# Shaping a minibinder against a VOC family protein

Our target is a VOC family protein from Actinomycetes, or possibly one domain of it. The site combines the edge of a strand, a neighboring helix with aromatic side chains, and the loops around them.

Here is the target: MARLHDIVIDCARPAVTARFWAAALDGYAVAPYDDAELARLRALGIAGPEDDPTVLVEPRGVGPRLWCRLVPEPKRTRNRLHLDLVSPAPP

And here is our starting binder, 64 residues long: GEQRFSIEFSSKMIDDKFDRGAEILGAKSRPEGKNLVIRTRYKEKNSKEEKTVDFKFPATPLPN

Modelled complex:
């Protein structure tokens, strides 16, 4: 039996895409860059968080984690992503 | 009241909008016709100007 753990969003700009989704999805935030994460970046030769090819957006509570992952070239085939969201109705 | 939606998107919508280092100041969603609109406040890295963009995601209302 499989269990959902993470959702991966392929994108050209992981850092800004992650910030967008963290702002758009209630209860989500870009995972902080602590010493362990900065060490991971150094090990990969990455200058800093803005250049991280795999940026994590995590829920404060229960929910799947979102990874924004760098895809170096735009795909020729169409990739479509669907998210089931809840939004406030207009009054 | 709240409404469930399935939104369809390509990350290219977001990738193409913001320059490197853009700061996202906030976002709010609202249904609008056949779309879920996510209004996003932002600043480009080398600008003092707060800007707003509406991302219109094709959306299918879901039961419950």
């Amino acid at each position: 039996m499989a269990r959902l753990h993470d959702i991966v969003i392929d994108c050209a700009r992981p850092a800004v895409t992650a910030r967008f989704w963290a702002a758009a999805l209630d209860g989500y935030a870009v995972a902080p860059y602590d010493d362990a994460e900065l060490a991971r970046l150094r090990a990969l030769g990455i200058a800093g968080p803005e250049d991280d090819p795999t940026v994590l957006v995590e829920p404060r509570g229960v929910g799947p984690r979102l990874w924004c992952r760098l895809v170096p070239e735009p795909k020729r085939t169409r990739n479509r992503l669907h998210l089931d969201l809840v939004s406030p109705a207009p009054p | 009241g709240e409404q469930r939606f399935s939104i369809e998107f390509s990350s290219k919508m977001i990738d193409d909008k913001f320059d490197r280092g853009a700061e996202i100041l906030g976002a709010k969603s609202r249904p609008e016709g056949k779309n879920l609109v996510i209004r996003t406040r932002y600043k480009e890295k080398n600008s003092k100007e707060e800007k707003t963009v509406d991302f219109k995601f094709p959306a299918t209302p879901l039961p419950n």

All the structures and binding effects we discuss are computed; none is measured. Each variant makes substitutions in the template, the best binder so far.

## The strand edge and nearby loops

We begin with p.Glu2Pro + p.Leu36Phe. Binder Glu2 rests on target Val86, while Leu36 grazes target Leu85 and Ser87. Predicted binding is about the same, so the template stays. The proline makes only glancing contact and the phenylalanine settles on target Leu85, perhaps an even trade.

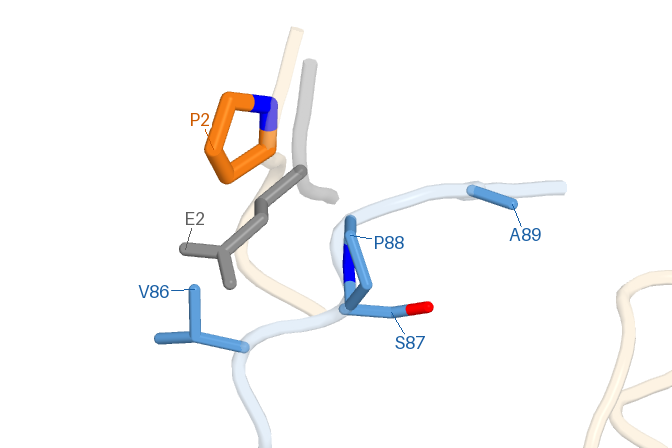
Here p.Glu2Pro appears beside target Val86 to Ala89, with the old side chain gray, the new one orange and target residues blue. In every panel, a dashed line is a polar contact in that particular model; a bond that most other predictions lack is treated as absent in the text.

Next comes p.Asp15Glu + p.Pro31Val. Asp15, in the binder's helix, touches target Cys11 and hydrogen-bonds to Ala12, Arg13 and Thr17; Pro31 leans on target Pro90. The pair is predicted to improve binding and becomes the template. Glutamate keeps those bonds and lies against target Arg13, while valine has no steady partner. The longer reach may help, but we cannot separate the two effects.

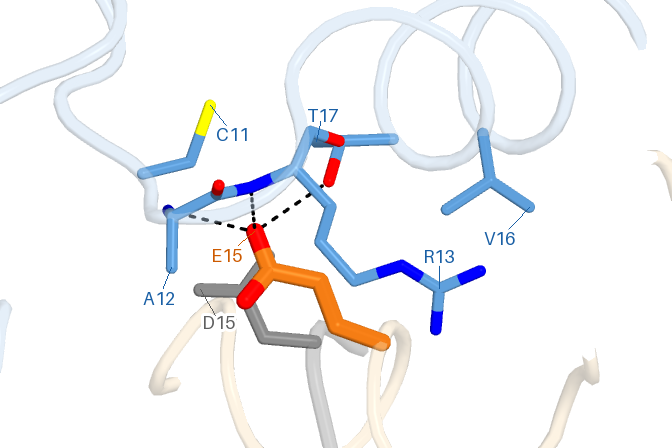
The substitution p.Asp15Glu sits among target Cys11, Ala12, Arg13 and Thr17.

Now take p.Phe9Leu + p.Leu62Gln. Both are in binder loops, Phe9 against target Trp21, Leu81 and Leu83, and Leu62 against target Asp84. The calculation favors this variant, and we carry both forward. Leu9 keeps those hydrophobic partners, adding target Ile9 and a backbone hydrogen bond to target Asn79; Gln62 only brushes Asp84. Possibly leucine fits the pocket more easily, or glutamine better suits a charged neighbor.

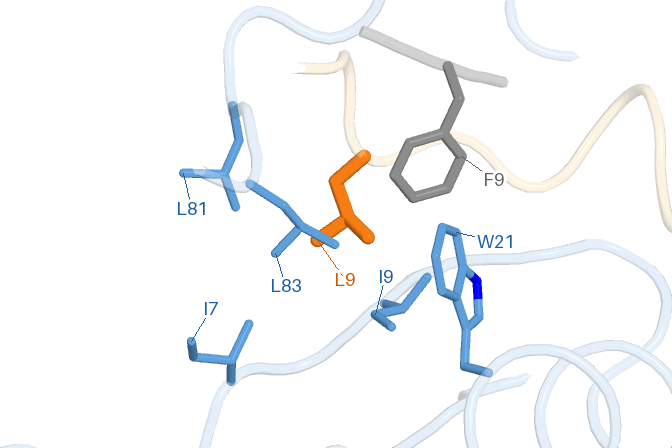
With the old binder laid onto the new pose, p.Phe9Leu is shown near target Ile9, Trp21, Leu81 and Leu83.

## The helix face and the strand beside it

What about p.Ala27Pro + p.Phe57Leu? Binder Ala27 meets target Ala23 and Ala24, and Phe57 meets target Phe20 and Trp21. Predicted binding is far weaker, with no reliable structure to inspect. Proline may disturb its strand, and leucine may cover the aromatic pair poorly.

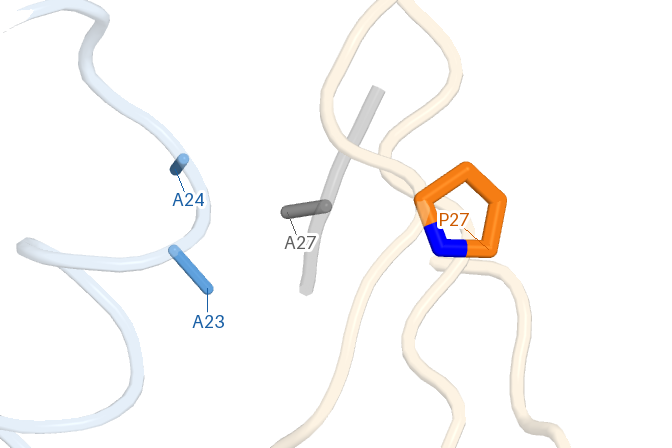
We see p.Ala27Pro opposite target Ala23 and Ala24.

With p.Phe5Trp + p.Asp19Tyr, we change Phe5, which lies along target Leu85, Val86 and Ser87, and Asp19, whose backbone hydrogen-bonds to target Arg13. The calculation strongly disfavors the pair. It cannot place the binder with confidence, so crowding by the larger side chains is only a guess.

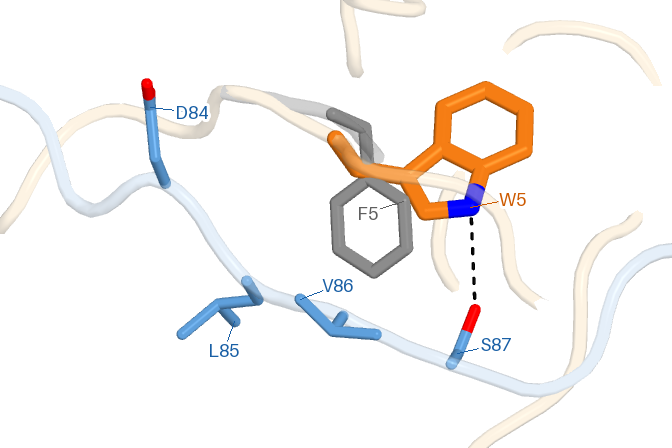
Target Asp84 to Ser87 run alongside p.Phe5Trp.

Consider p.Leu9Ala + p.Phe18Gly. Binder Leu9 occupies the pocket by target Trp21, and Phe18 covers target Val16. This is predicted to destabilize the complex greatly, and no trustworthy arrangement emerges. Both substitutions remove hydrophobic surface, a plausible cause.

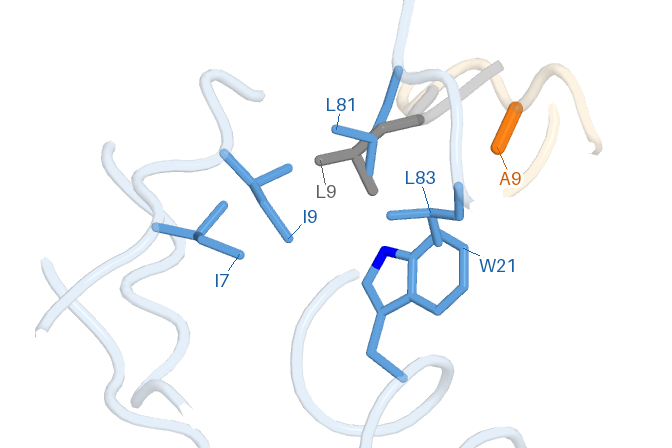
Around p.Leu9Ala are target Ile9, Trp21, Leu81 and Leu83.

Then we have p.Arg4Thr + p.Phe18Ala. Arg4, in the binder's first strand, forms a salt bridge with target Asp84 and touches Val86; Phe18 covers target Val16. Predicted binding is much weaker, and the binder's placement is uncertain. Losing the charge, the ring or both could be responsible.

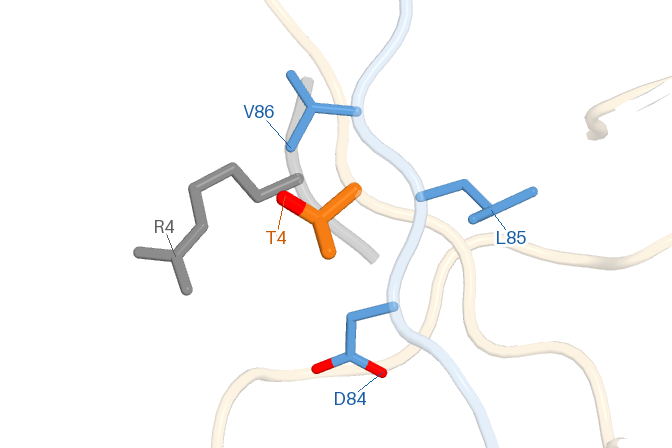
This view shows p.Arg4Thr with target Asp84, Leu85 and Val86.

In p.Gln3Asp, we replace a strand residue whose backbone pairs with target Ser87. The calculation is essentially indifferent, and we keep the template. Aspartate preserves the pairing and touches target Ala89, suggesting that the backbone matters most here.

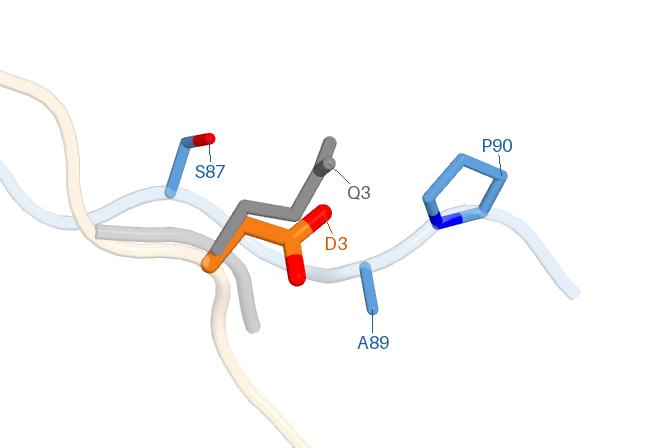
Target Ser87, Ala89 and Pro90 accompany p.Gln3Asp.

We turn to p.Gly1Leu + p.Ser10Phe. Binder Gly1 pairs with the backbone of target Ala89, and Ser10 skims target Trp21 and Asn79. Together they are predicted to impair binding severely. Leucine retains the pairing and phenylalanine reaches target Lys75, while binder Ser6 loses its hydrogen bond to target His82. These shifts hardly explain so large a drop.

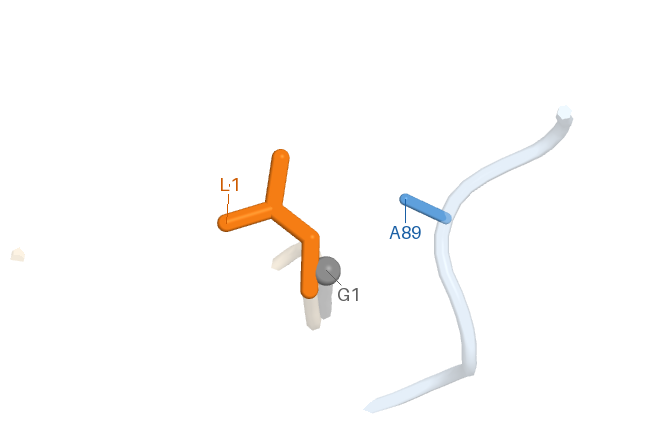
Here p.Gly1Leu lies next to target Ala89.

Now, p.Ile7Val + p.Ala22Glu. Binder Ile7 pairs with target Leu83 and rests on Leu85; the backbone of Ala22 bonds to target Arg19. The variant is heavily disfavored by the calculation. Valine keeps those partners and adds target Trp21, but the backbone of Glu22 bonds to target Arg13 instead, and binder Glu15 loses contacts there. A rearranged loop may contribute, though neither substitution is tested alone.

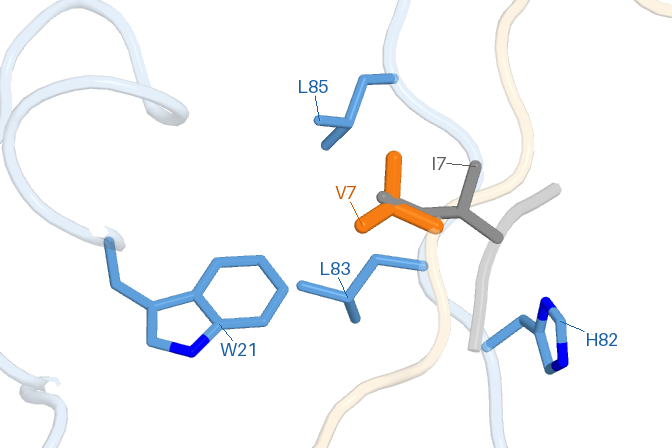
The substitution p.Ile7Val faces target Trp21, His82, Leu83 and Leu85.

The single change p.Ile24Tyr sits in the binder's second strand, where isoleucine presses on target Arg19 and Phe20. Predicted binding becomes far weaker. Tyrosine touches the same residues, while binder Glu15 leaves target Cys11 and binder Asp19 loses its bond to target Arg13. Other contacts form, so the cause is unclear; the ring may shift how the binder sits on the helix.

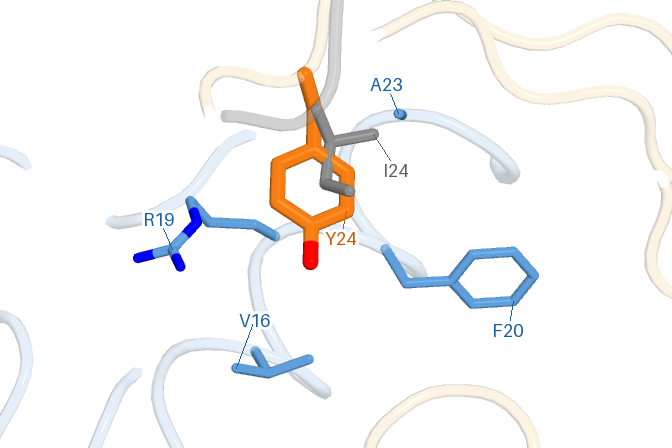
We see p.Ile24Tyr against target Val16, Arg19, Phe20 and Ala23.

## The rim of the interface

In p.Asp19Asn + p.Arg30Ala, binder Asp19 starts with its backbone bond to target Arg13, and Arg30 with no lasting contact. Predicted binding hardly moves, and the template stands. Asparagine only grazes Arg13 and alanine finds no steady partner, so neither original charge seems essential.

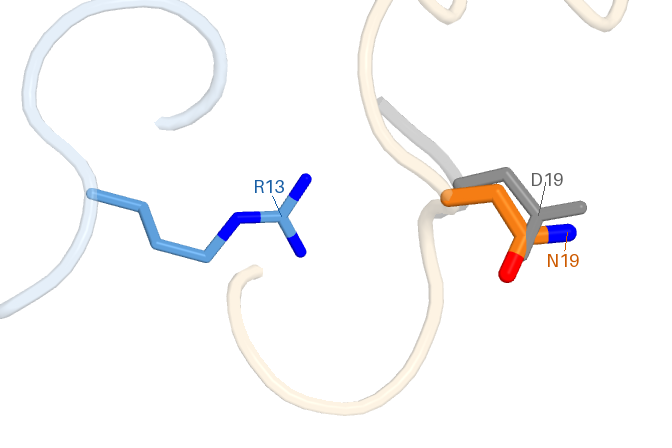
Target Arg13 is drawn beside p.Asp19Asn.

Next is p.Leu36Thr + p.Gln62Trp, where the old residues lightly touch target Leu85 and Asp84, respectively. The pair is predicted to impair binding. Threonine loses that touch, and tryptophan merely skims target Asp84 and Val86. Perhaps the leucine supports the binder's own fold, or the large ring is left exposed.

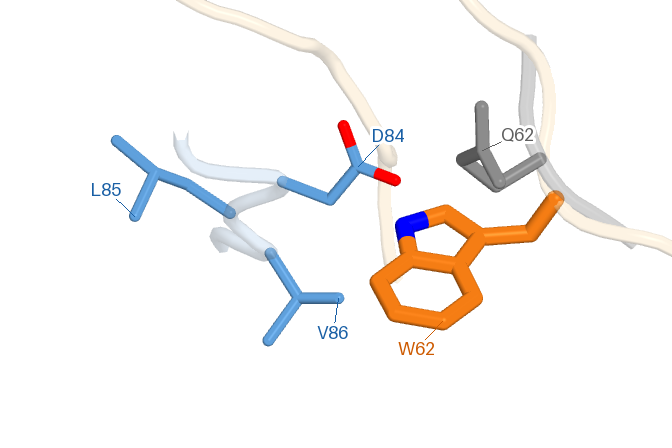
This view places p.Gln62Trp near target Asp84, Leu85 and Val86.

## Along the paired strands

Take p.Ile7His + p.Arg20Lys. Binder Ile7 rests on target Leu85, while Arg20 touches target Glu50 and forms a salt bridge with Asp51. The calculation sharply disfavors this variant and yields no dependable complex. Polar histidine may suit its hydrophobic surroundings poorly, and lysine, though still positive, may not reproduce arginine's geometry.

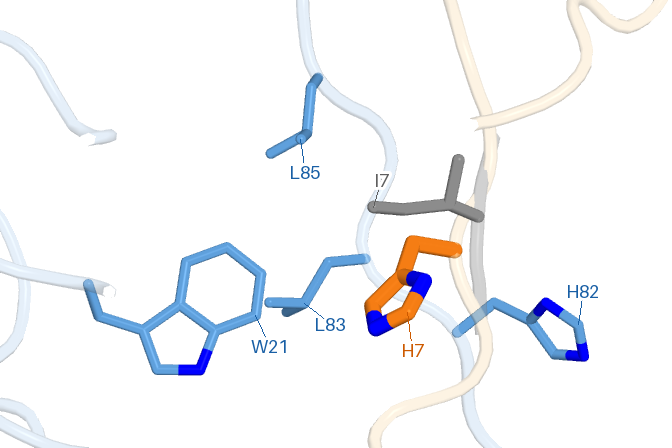
Target Trp21, His82, Leu83 and Leu85 surround p.Ile7His.

With p.Glu8Ser, we shorten a side chain that lies against target Arg78, Asn79 and His82 and hydrogen-bonds to the Asn79 backbone. Predicted binding is weaker. Serine bonds to target Arg80 and His82, but binder Leu9 loses contact with target Ile9. A long, acidic side chain probably suits this basic loop better.

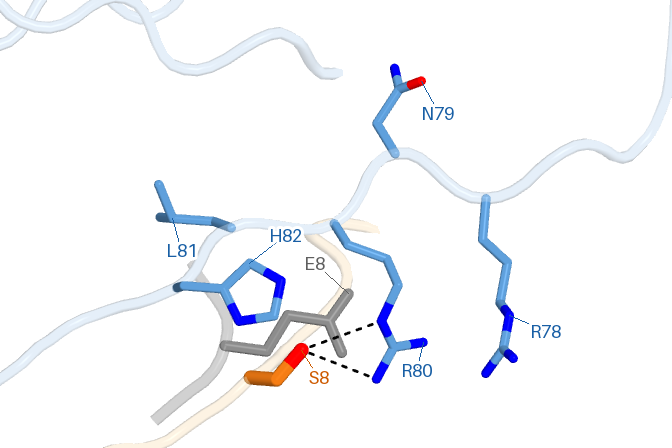
Here p.Glu8Ser appears with target Arg78 to His82.

Now consider p.Phe5Val. Binder Phe5 pairs with the backbone of target Leu85 and lies across Leu85, Val86 and Ser87. The substitution is predicted to stabilize the complex greatly, and it joins the template. Valine keeps the pairing but gives up the ring's contacts. Meanwhile, binder Ser6 gains a hydrogen bond to target Asp84, and binder Val31 pairs with the backbone of target Pro88. A compact, strand-favoring residue may let the two proteins settle together better.

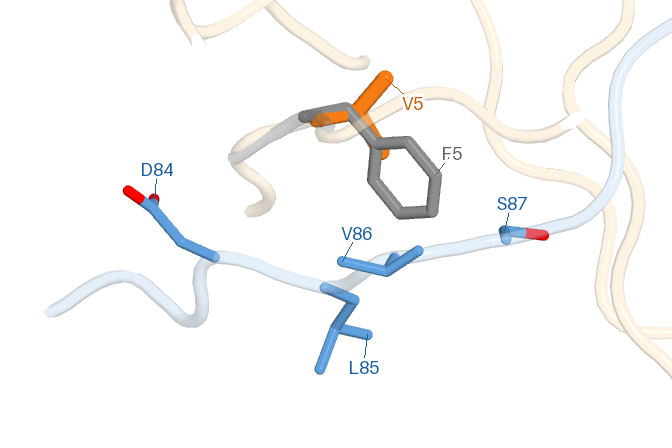
The substitution p.Phe5Val lies along target Asp84 to Ser87.

## What this target asks of a binder

Our best design carries p.Phe5Val + p.Phe9Leu + p.Asp15Glu + p.Pro31Val + p.Leu62Gln, and its predicted binding is far stronger than at the start.

Here is its sequence: GEQRVSIELSSKMIEDKFDRGAEILGAKSRVEGKNLVIRTRYKEKNSKEEKTVDFKFPATPQPN

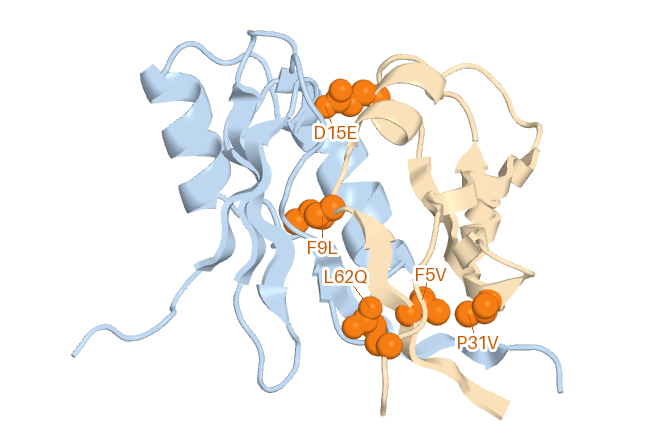
The whole complex shows the target in pale blue and the binder in pale orange, with side chains that differ from the start as orange spheres.

The predictions favor a binder whose positions 1, 3, 5, 7 and 9 pair, backbone to backbone, with the target between Leu81 and Ala89. Along that stretch they favor compact valine at 5, the one improvement we can isolate, hydrophobic isoleucine at 7, glutamate at 8 toward target Arg78, and leucine at 9 in the pocket by target Trp21.

Over the helix, the favored binder covers target Val16, Phe20 and Trp21 with its hydrophobic Ile14, Phe18, Ile24 and Phe57. At the polar margins, its Glu15 meets target Ala12 and Arg13, and its Arg20 meets target Asp51.

The predictions argue against tyrosine at binder position 24 and serine at 8. More tentatively, since these changes come in pairs, they discourage trimming 9 or 18, enlarging 5, replacing Ile7 and putting proline at 27.